# Tuning an antibody against a bacterial thioesterase

The starting design was an antibody Fv that rested its heavy-chain loops and CDR-L3 against a bacterial thioesterase.

Target sequence: MLAKLPMAYLAGLRIATLTSELASVTIPYKYINKNPFNSIYFACLSMAAELSTGALCMMYVYRAHPAISMLVVHMEADFTKKAVGTITFTCQDGQLIQQAVETTKAAGQGVTVTATSIGTDERGEQVAIFRYTWSLKAKTGS

Starting design: VH: QVQLQESGPGLVKPSQTLSLTCSFSGFSLSDSQYSVGWIRQPSGKGLEWLAHIFSSGAKLYNPSLKSRLTISKDTSKNQVSLKITSVTAADTAVYFCARRNLKLRALDSWGQGTLVTVSS VL: DIQMTQSTSSLSASVGDRVTITCRASQSVDNYLNWYQQKPGKAVKLLIYWASNLESGVPSRFSGSGSGTDYTLTISSLQQEDFATYFCQQSFFIHWTFGQGTKLEIK

Computed backbone of the complex, before any changes:
Amino acid sequence: MLAKLPMAYLAGLRIATLTSELASVTIPYKYINKNPFNSIYFACLSMAAELSTGALCMMYVYRAHPAISMLVVHMEADFTKKAVGTITFTCQDGQLIQQAVETTKAAGQGVTVTATSIGTDERGEQVAIFRYTWSLKAKTGS
Amino acid sequence: QVQLQESGPGLVKPSQTLSLTCSFSGFSLSDSQYSVGWIRQPSGKGLEWLAHIFSSGAKLYNPSLKSRLTISKDTSKNQVSLKITSVTAADTAVYFCARRNLKLRALDSWGQGTLVTVSS
Amino acid sequence: DIQMTQSTSSLSASVGDRVTITCRASQSVDNYLNWYQQKPGKAVKLLIYWASNLESGVPSRFSGSGSGTDYTLTISSLQQEDFATYFCQQSFFIHWTFGQGTKLEIK
Repeated sequence: MLAKLPMAYLAGLRIATLTSELASVTIPYKYINKNPFNSIYFACLSMAAELSTGALCMMYVYRAHPAISMLVVHMEADFTKKAVGTITFTCQDGQLIQQAVETTKAAGQGVTVTATSIGTDERGEQVAIFRYTWSLKAKTGS
Repeated sequence: QVQLQESGPGLVKPSQTLSLTCSFSGFSLSDSQYSVGWIRQPSGKGLEWLAHIFSSGAKLYNPSLKSRLTISKDTSKNQVSLKITSVTAADTAVYFCARRNLKLRALDSWGQGTLVTVSS
Repeated sequence: DIQMTQSTSSLSASVGDRVTITCRASQSVDNYLNWYQQKPGKAVKLLIYWASNLESGVPSRFSGSGSGTDYTLTISSLQQEDFATYFCQQSFFIHWTFGQGTKLEIK
């Protein structure tokens, strides 16, 4: 997975958990990820949050019959605390994403699903909340 | 019928470890739609979420209590356990286990609760 | 953490009354707001999920409404079995939090 995401690899993102229910992605505090204020650059936080939602989507669409395309069509974020140390982004919307995949397979039309990823610091306190809207569409003739 | 039932020691001395077990029927933690967590209520007070465990074995803890909590499951026995170390009088409460329905993001089935008193 | 505030801790009402219980979140919870009923000696019961959806087996006199930070539970015509404590709870954020409860007492 990270072999196809060189920026995520360079930033040190790791998929810590990937199950049917949830995905979590860690991002470390390090030189290439830092902002001028000694915390993690917000674009790097966004990349980690996106991966936590996208990993769940990829898990459910991987080798699906028919094949399913996936694309982010909207995102929004709230930053609630300075992001210092290693941050873990967790998306708990595995069942919501699974339902969206089954819906596009049954209907043959594109569907959207908004997945929420919450970033927590090493003390378990929330630092950011991201919402990623994915467009999923079962392909004809795949 | 979905049923959950808590069992615990009733009385625990300060500084000891409180161990609780939730036994349930009518669903399985092999079903990824469901997961189980623990909530407590001190007398005359509100509800406080403690810990949660998913069918995958992934765990969530209340950060204010995280260092003292351990949640585990035995899927084949339909049981979830909670340990709270170094208890004090502040840990006196009714302890509930409850099932999370992951599609609803709600606790759709609860046990009746078990009272645990921390006293010398 | 997100604080859930139920401004009224106790209400007195009579059978047949219309009752409204309020809940305010310190930040928007995007309609991930649940309502529960608690009676002494009984298991807590889910009434409403996603702010307004009635759980299976719950009488239609119960309804939920609201959005953003402000939510309400309404009982359209109070029955004897409805005297209980009612809790709101948010499931939007990773740390689930409950309101302190509103006790509904017989007048």

Every structure and outcome here was computed, and none was checked by experiment. Antibody residues carry H: or L: for the heavy or light chain, target residues have no prefix, and numbering is sequential along each chain.

CDR-H2 lay over the target's Thr19, Glu21 and Leu22, while H:Ser32 hydrogen-bonded to Gln95. CDR-H3 reached Glu21 and the loop residues Gln92 and Asp93. From CDR-L3, L:Phe92 and L:Phe93 together covered Thr116, Gln126 and Ile129.

## CDR-H2 and its neighbors

The first step was H:S56T/H:R100S, and with it in place the antibody was predicted to underperform the starting design. H:Ser56 had rested on Thr19 and hydrogen-bonded to Glu21, while H:Arg100 had bonded to Gln92. The variant could not be placed reliably. Threonine's extra methyl may have crowded the site, or serine may have fallen short of Gln92.

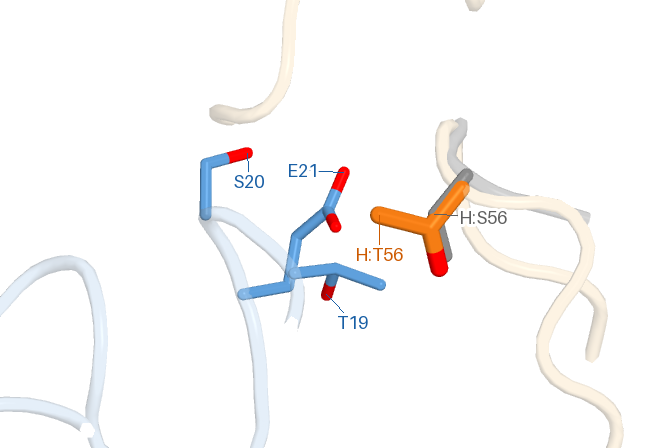
H:S56T overlaid on the earlier pose near Thr19, Ser20 and Glu21, with the old side chain gray, the new one orange and target residues blue. In every panel, a dashed line is a polar contact in that particular model; the discussion ignores those that don't recur across predictions.

For H:L60Q/L:F92V, predicted binding weakened. H:Leu60 had made no consistent contact, whereas L:Phe92 had pressed against Thr116 and Ile129. The variant's pose was uncertain. Losing the ring seemed the likelier cause, although the mutations were not separated.

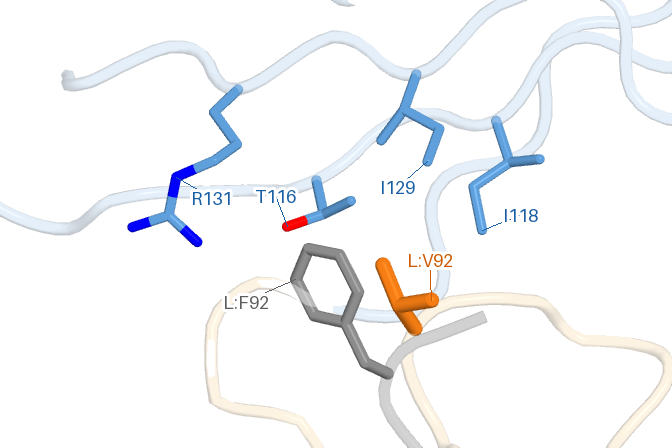
L:F92V beside Thr116, Ile118, Ile129 and Arg131.

Modelling H:A58V gave a loss in binding relative to the starting design. The alanine had only grazed Leu22, and with valine no dependable pose emerged. That faint contact explained little, though a branched side chain may have fitted the loop poorly.

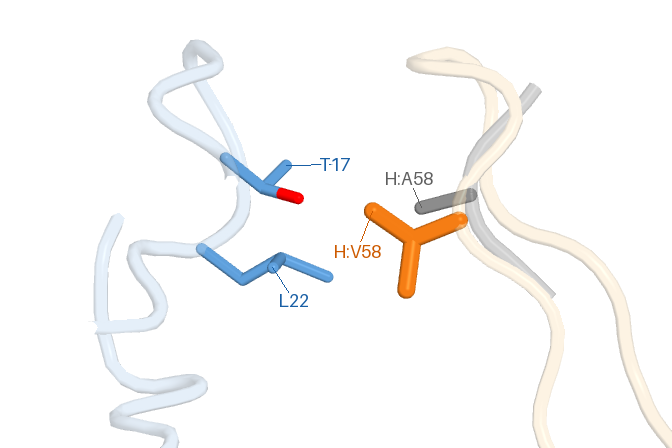
H:A58V overlaid on the earlier pose near Thr17 and Leu22.

## Around Glu21 and Asp93

H:L102N was strongly favorable for predicted binding and became the current lead. Leucine had leaned on Glu21, while asparagine only brushed Glu21 and Gln95. The benefit may have come from replacing a greasy group beside a carboxylate with an amide better suited to polar surroundings.

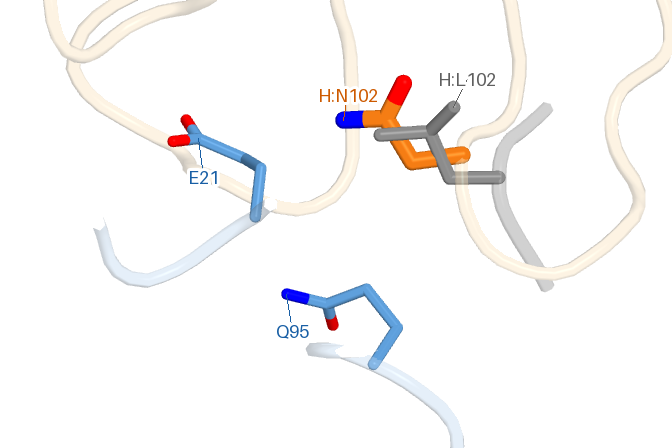
H:L102N beside Glu21 and Gln95.

With H:R105L added, the antibody was predicted to fall far behind the current lead. Arginine had lain against Gln92 and formed a salt bridge with Asp93. Leucine cannot pair with a charge, which plausibly explained why the variant found no clear placement.

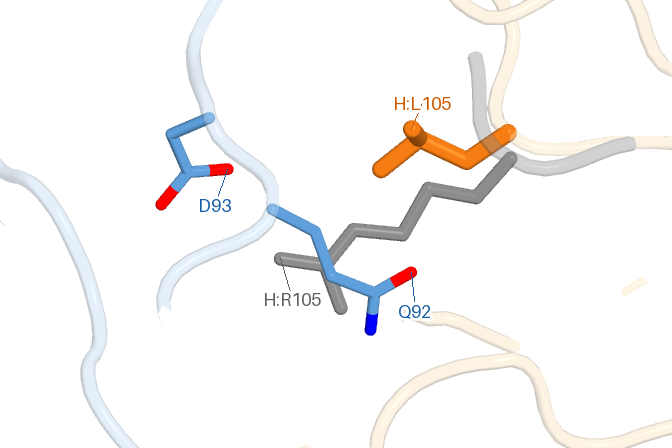
H:R105L overlaid on the earlier pose near Gln92 and Asp93.

For H:S55N, computed binding strength dropped sharply. H:Ser55 had engaged Glu21 through both backbone and side-chain hydrogen bonds, and the variant had no trustworthy pose. Asparagine can also hydrogen-bond, so its greater size was the more likely problem.

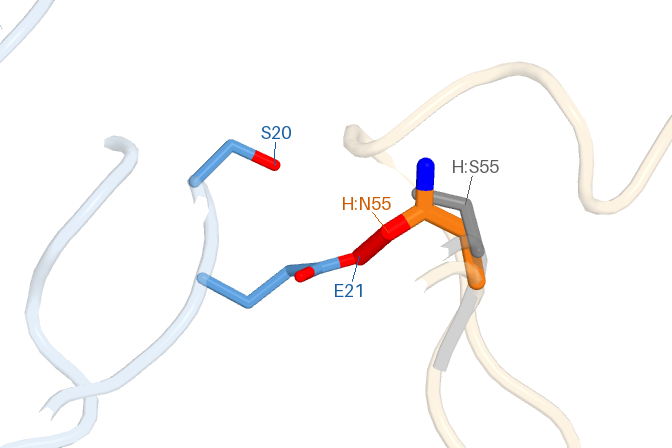
H:S55N beside Ser20 and Glu21.

## The light-chain loops and the Glu21 patch

The L:Y32L step produced a predicted loss against the current lead. Tyrosine had skimmed Asp93 and Leu96, and leucine kept no regular contact. The ring may also have supported nearby loops, but the contacts did not establish that.

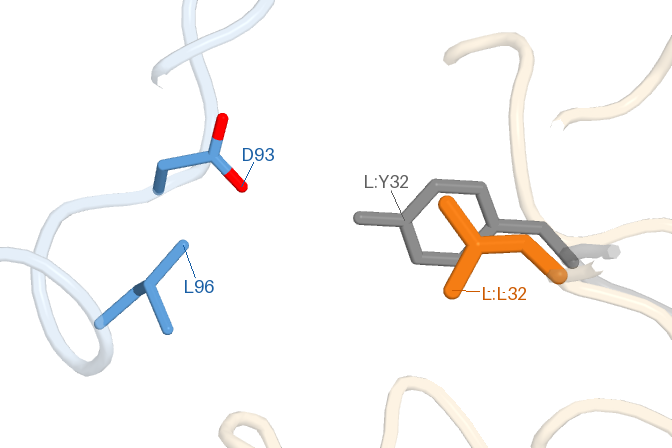
L:Y32L near Asp93 and Leu96.

H:S55A/L:I94L had a favorable effect on modelled binding, and both mutations joined the current lead. H:Ala55 gave up the hydroxyl's bond to Glu21 but kept the backbone bond. L:Leu94 stayed on Thr90 and traded Gln92 for Ile118, a more natural partner for a hydrocarbon side chain. That packing may have helped, but neither mutation was tried alone.

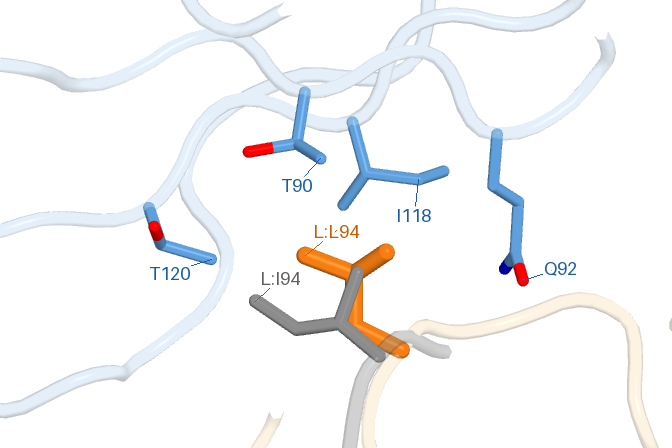
L:I94L among Thr90, Gln92, Ile118 and Thr120.

Carrying H:A55R/L:D30I, the antibody was expected to bind far less well than the current lead. H:Arg55 exchanged the backbone bond for a salt bridge to Glu21 and a hydrogen bond to Ser20. Nearby, H:Ser56 gained a bond to Thr19 and H:Leu60 met Leu22, while H:Ser32 lost its packing against Glu21. On the light chain, isoleucine erased the salt bridge from L:Asp30 to Arg131. The new contacts apparently could not repay the lost charge pair, the added bulk in CDR-H2, or both.

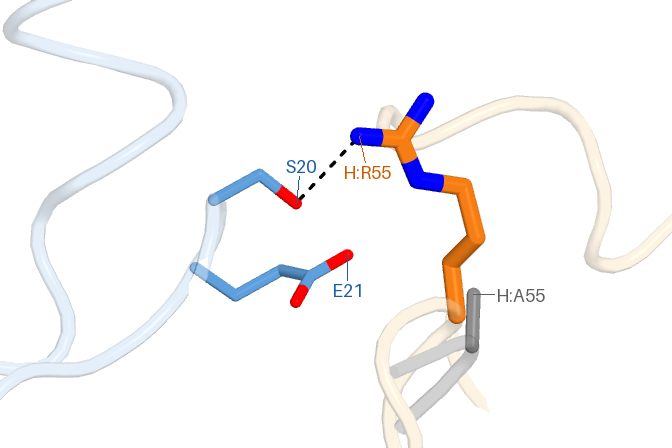
H:A55R beside Ser20 and Glu21.

## CDR-H3 and the stretch from Gln92 to Gln99

For H:R105S/L:S91T, predicted binding fell steeply. H:Arg105 had contacted Gln92 and paired with Asp93, whereas L:Ser91 had scarcely reached Gln92. The complex could not be modelled with confidence. As with leucine earlier, removing the arginine's charge was the main suspect, though threonine may have contributed.

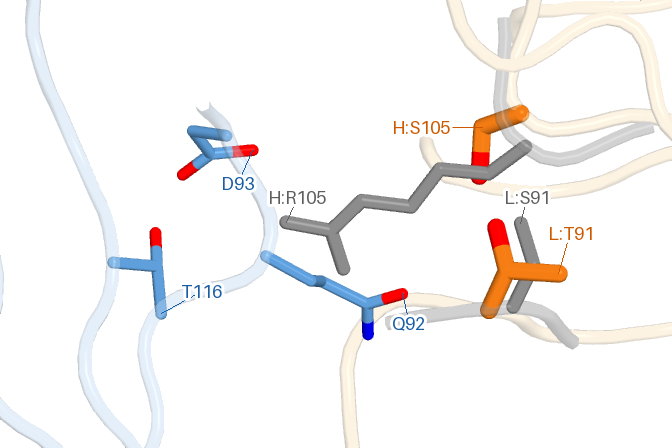
H:R105S/L:S91T overlaid on the earlier pose near Gln92, Asp93 and Thr116.

Evaluating H:A55H/H:K103N gave a large loss in computed binding. H:Ala55 had held its backbone bond to Glu21, and H:Lys103 had stretched along the helix at Gln95, Leu96 and Gln99, hydrogen-bonding to Gln99. The variant's position was unresolved. Histidine may have been too bulky, or asparagine too short to follow the helix.

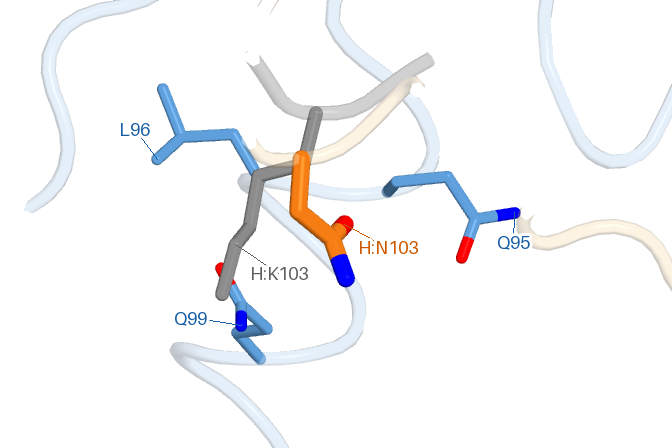
H:K103N beside Gln95, Leu96 and Gln99.

## The CDR-L3 and CDR-H2 surfaces

L:F93G favored predicted binding and was carried into the current lead. Phenylalanine had covered Ile118, Gln126 and Ile129, while glycine instead made a backbone hydrogen bond to Gln92. L:Gln27 also gained a bond to Gln126, and L:Phe92 picked up Ile118. Removing the ring probably gave the loop room and flexibility to settle.

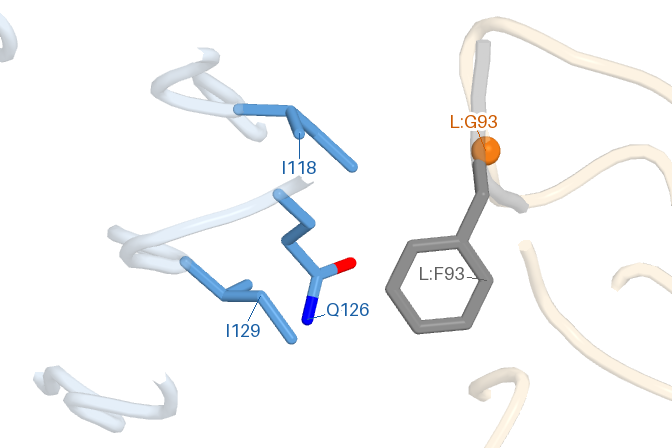
L:F93G near Ile118, Gln126 and Ile129.

With L:F92P in place, the antibody was predicted to trail the current lead by a wide margin. The ring had spanned Thr116, Ile118 and Ile129, but proline only glanced off Thr116. The pose shifted, H:Arg100 lost its bond to Gln92, and packing was lost between H:Lys103 and Gln99 and between H:Arg105 and Gln92. Together with the earlier valine variant, this suggested that the ring was an anchor, although proline's rigid backbone may have added to the damage.

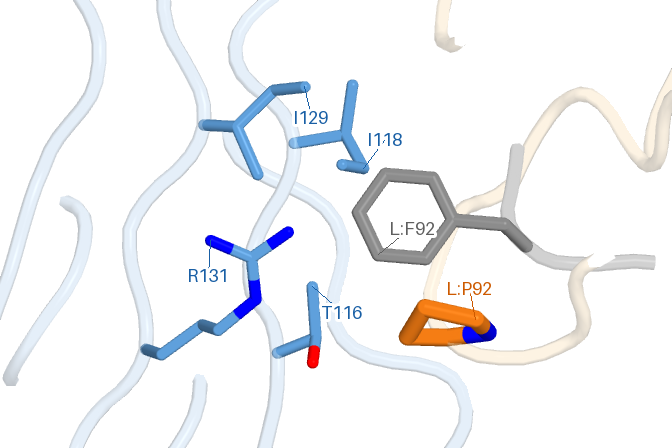
L:F92P beside Thr116, Ile118, Ile129 and Arg131.

For H:S56N, modelled binding shrank greatly. Asparagine kept serine's contact with Thr19 and its bonds to Glu21, adding packing on Glu21 and a bond to Ser20. Elsewhere, H:Pro63 reached Gly124. These contacts did not explain the loss.

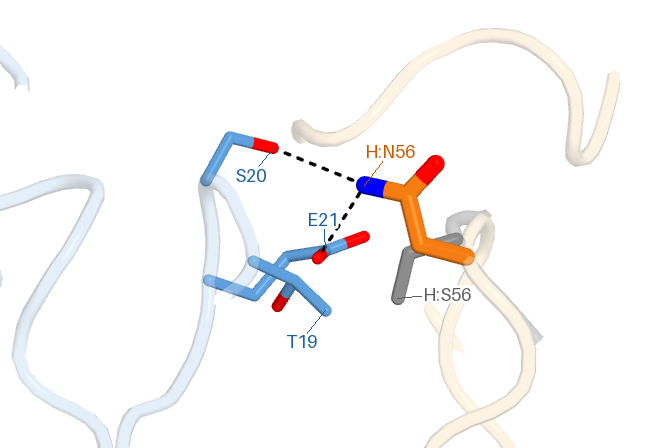
H:S56N beside Thr19, Ser20 and Glu21.

## The interface as a whole

The best design combined H:S55A/H:L102N/L:F93G/L:I94L. Its interface was modelled with confidence, and its predicted binding was far better than that of the starting design.

Final design: VH: QVQLQESGPGLVKPSQTLSLTCSFSGFSLSDSQYSVGWIRQPSGKGLEWLAHIFASGAKLYNPSLKSRLTISKDTSKNQVSLKITSVTAADTAVYFCARRNNKLRALDSWGQGTLVTVSS VL: DIQMTQSTSSLSASVGDRVTITCRASQSVDNYLNWYQQKPGKAVKLLIYWASNLESGVPSRFSGSGSGTDYTLTISSLQQEDFATYFCQQSFGLHWTFGQGTKLEIK

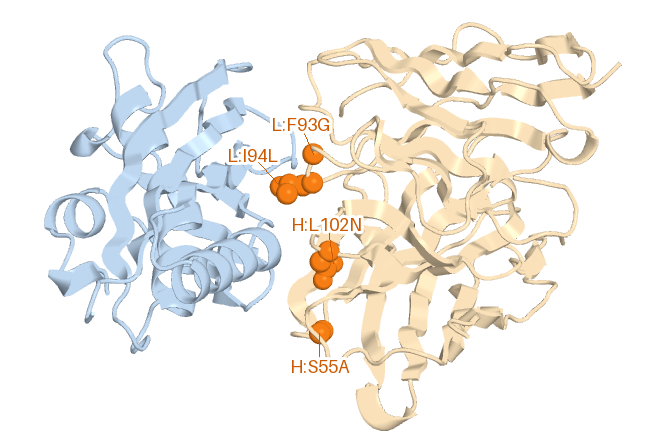
The final complex, with the target pale blue, the antibody pale orange and side chains that differ from the start as orange spheres.

Against this target, the predictions favor an aromatic ring at L:92 over Thr116, Ile118 and Ile129, and arginine at H:105 facing Asp93. They also support keeping H:Arg100 on Gln92, H:Lys103 along the helix and L:Asp30 opposite Arg131, though those residues were changed only in pairs.

Around Glu21, they favor small residues at H:55 and H:56 that keep the backbone hydrogen bonds, and polar asparagine over leucine at H:102. In CDR-L3 they favor glycine at L:93 and, less certainly, leucine at L:94 against Thr90 and Ile118. They argue against enlarging H:55, H:56 or H:58, stripping the ring from L:Tyr32 or L:Phe92, and breaking the existing salt bridges. Extra contacts alone were no guarantee of better predicted binding.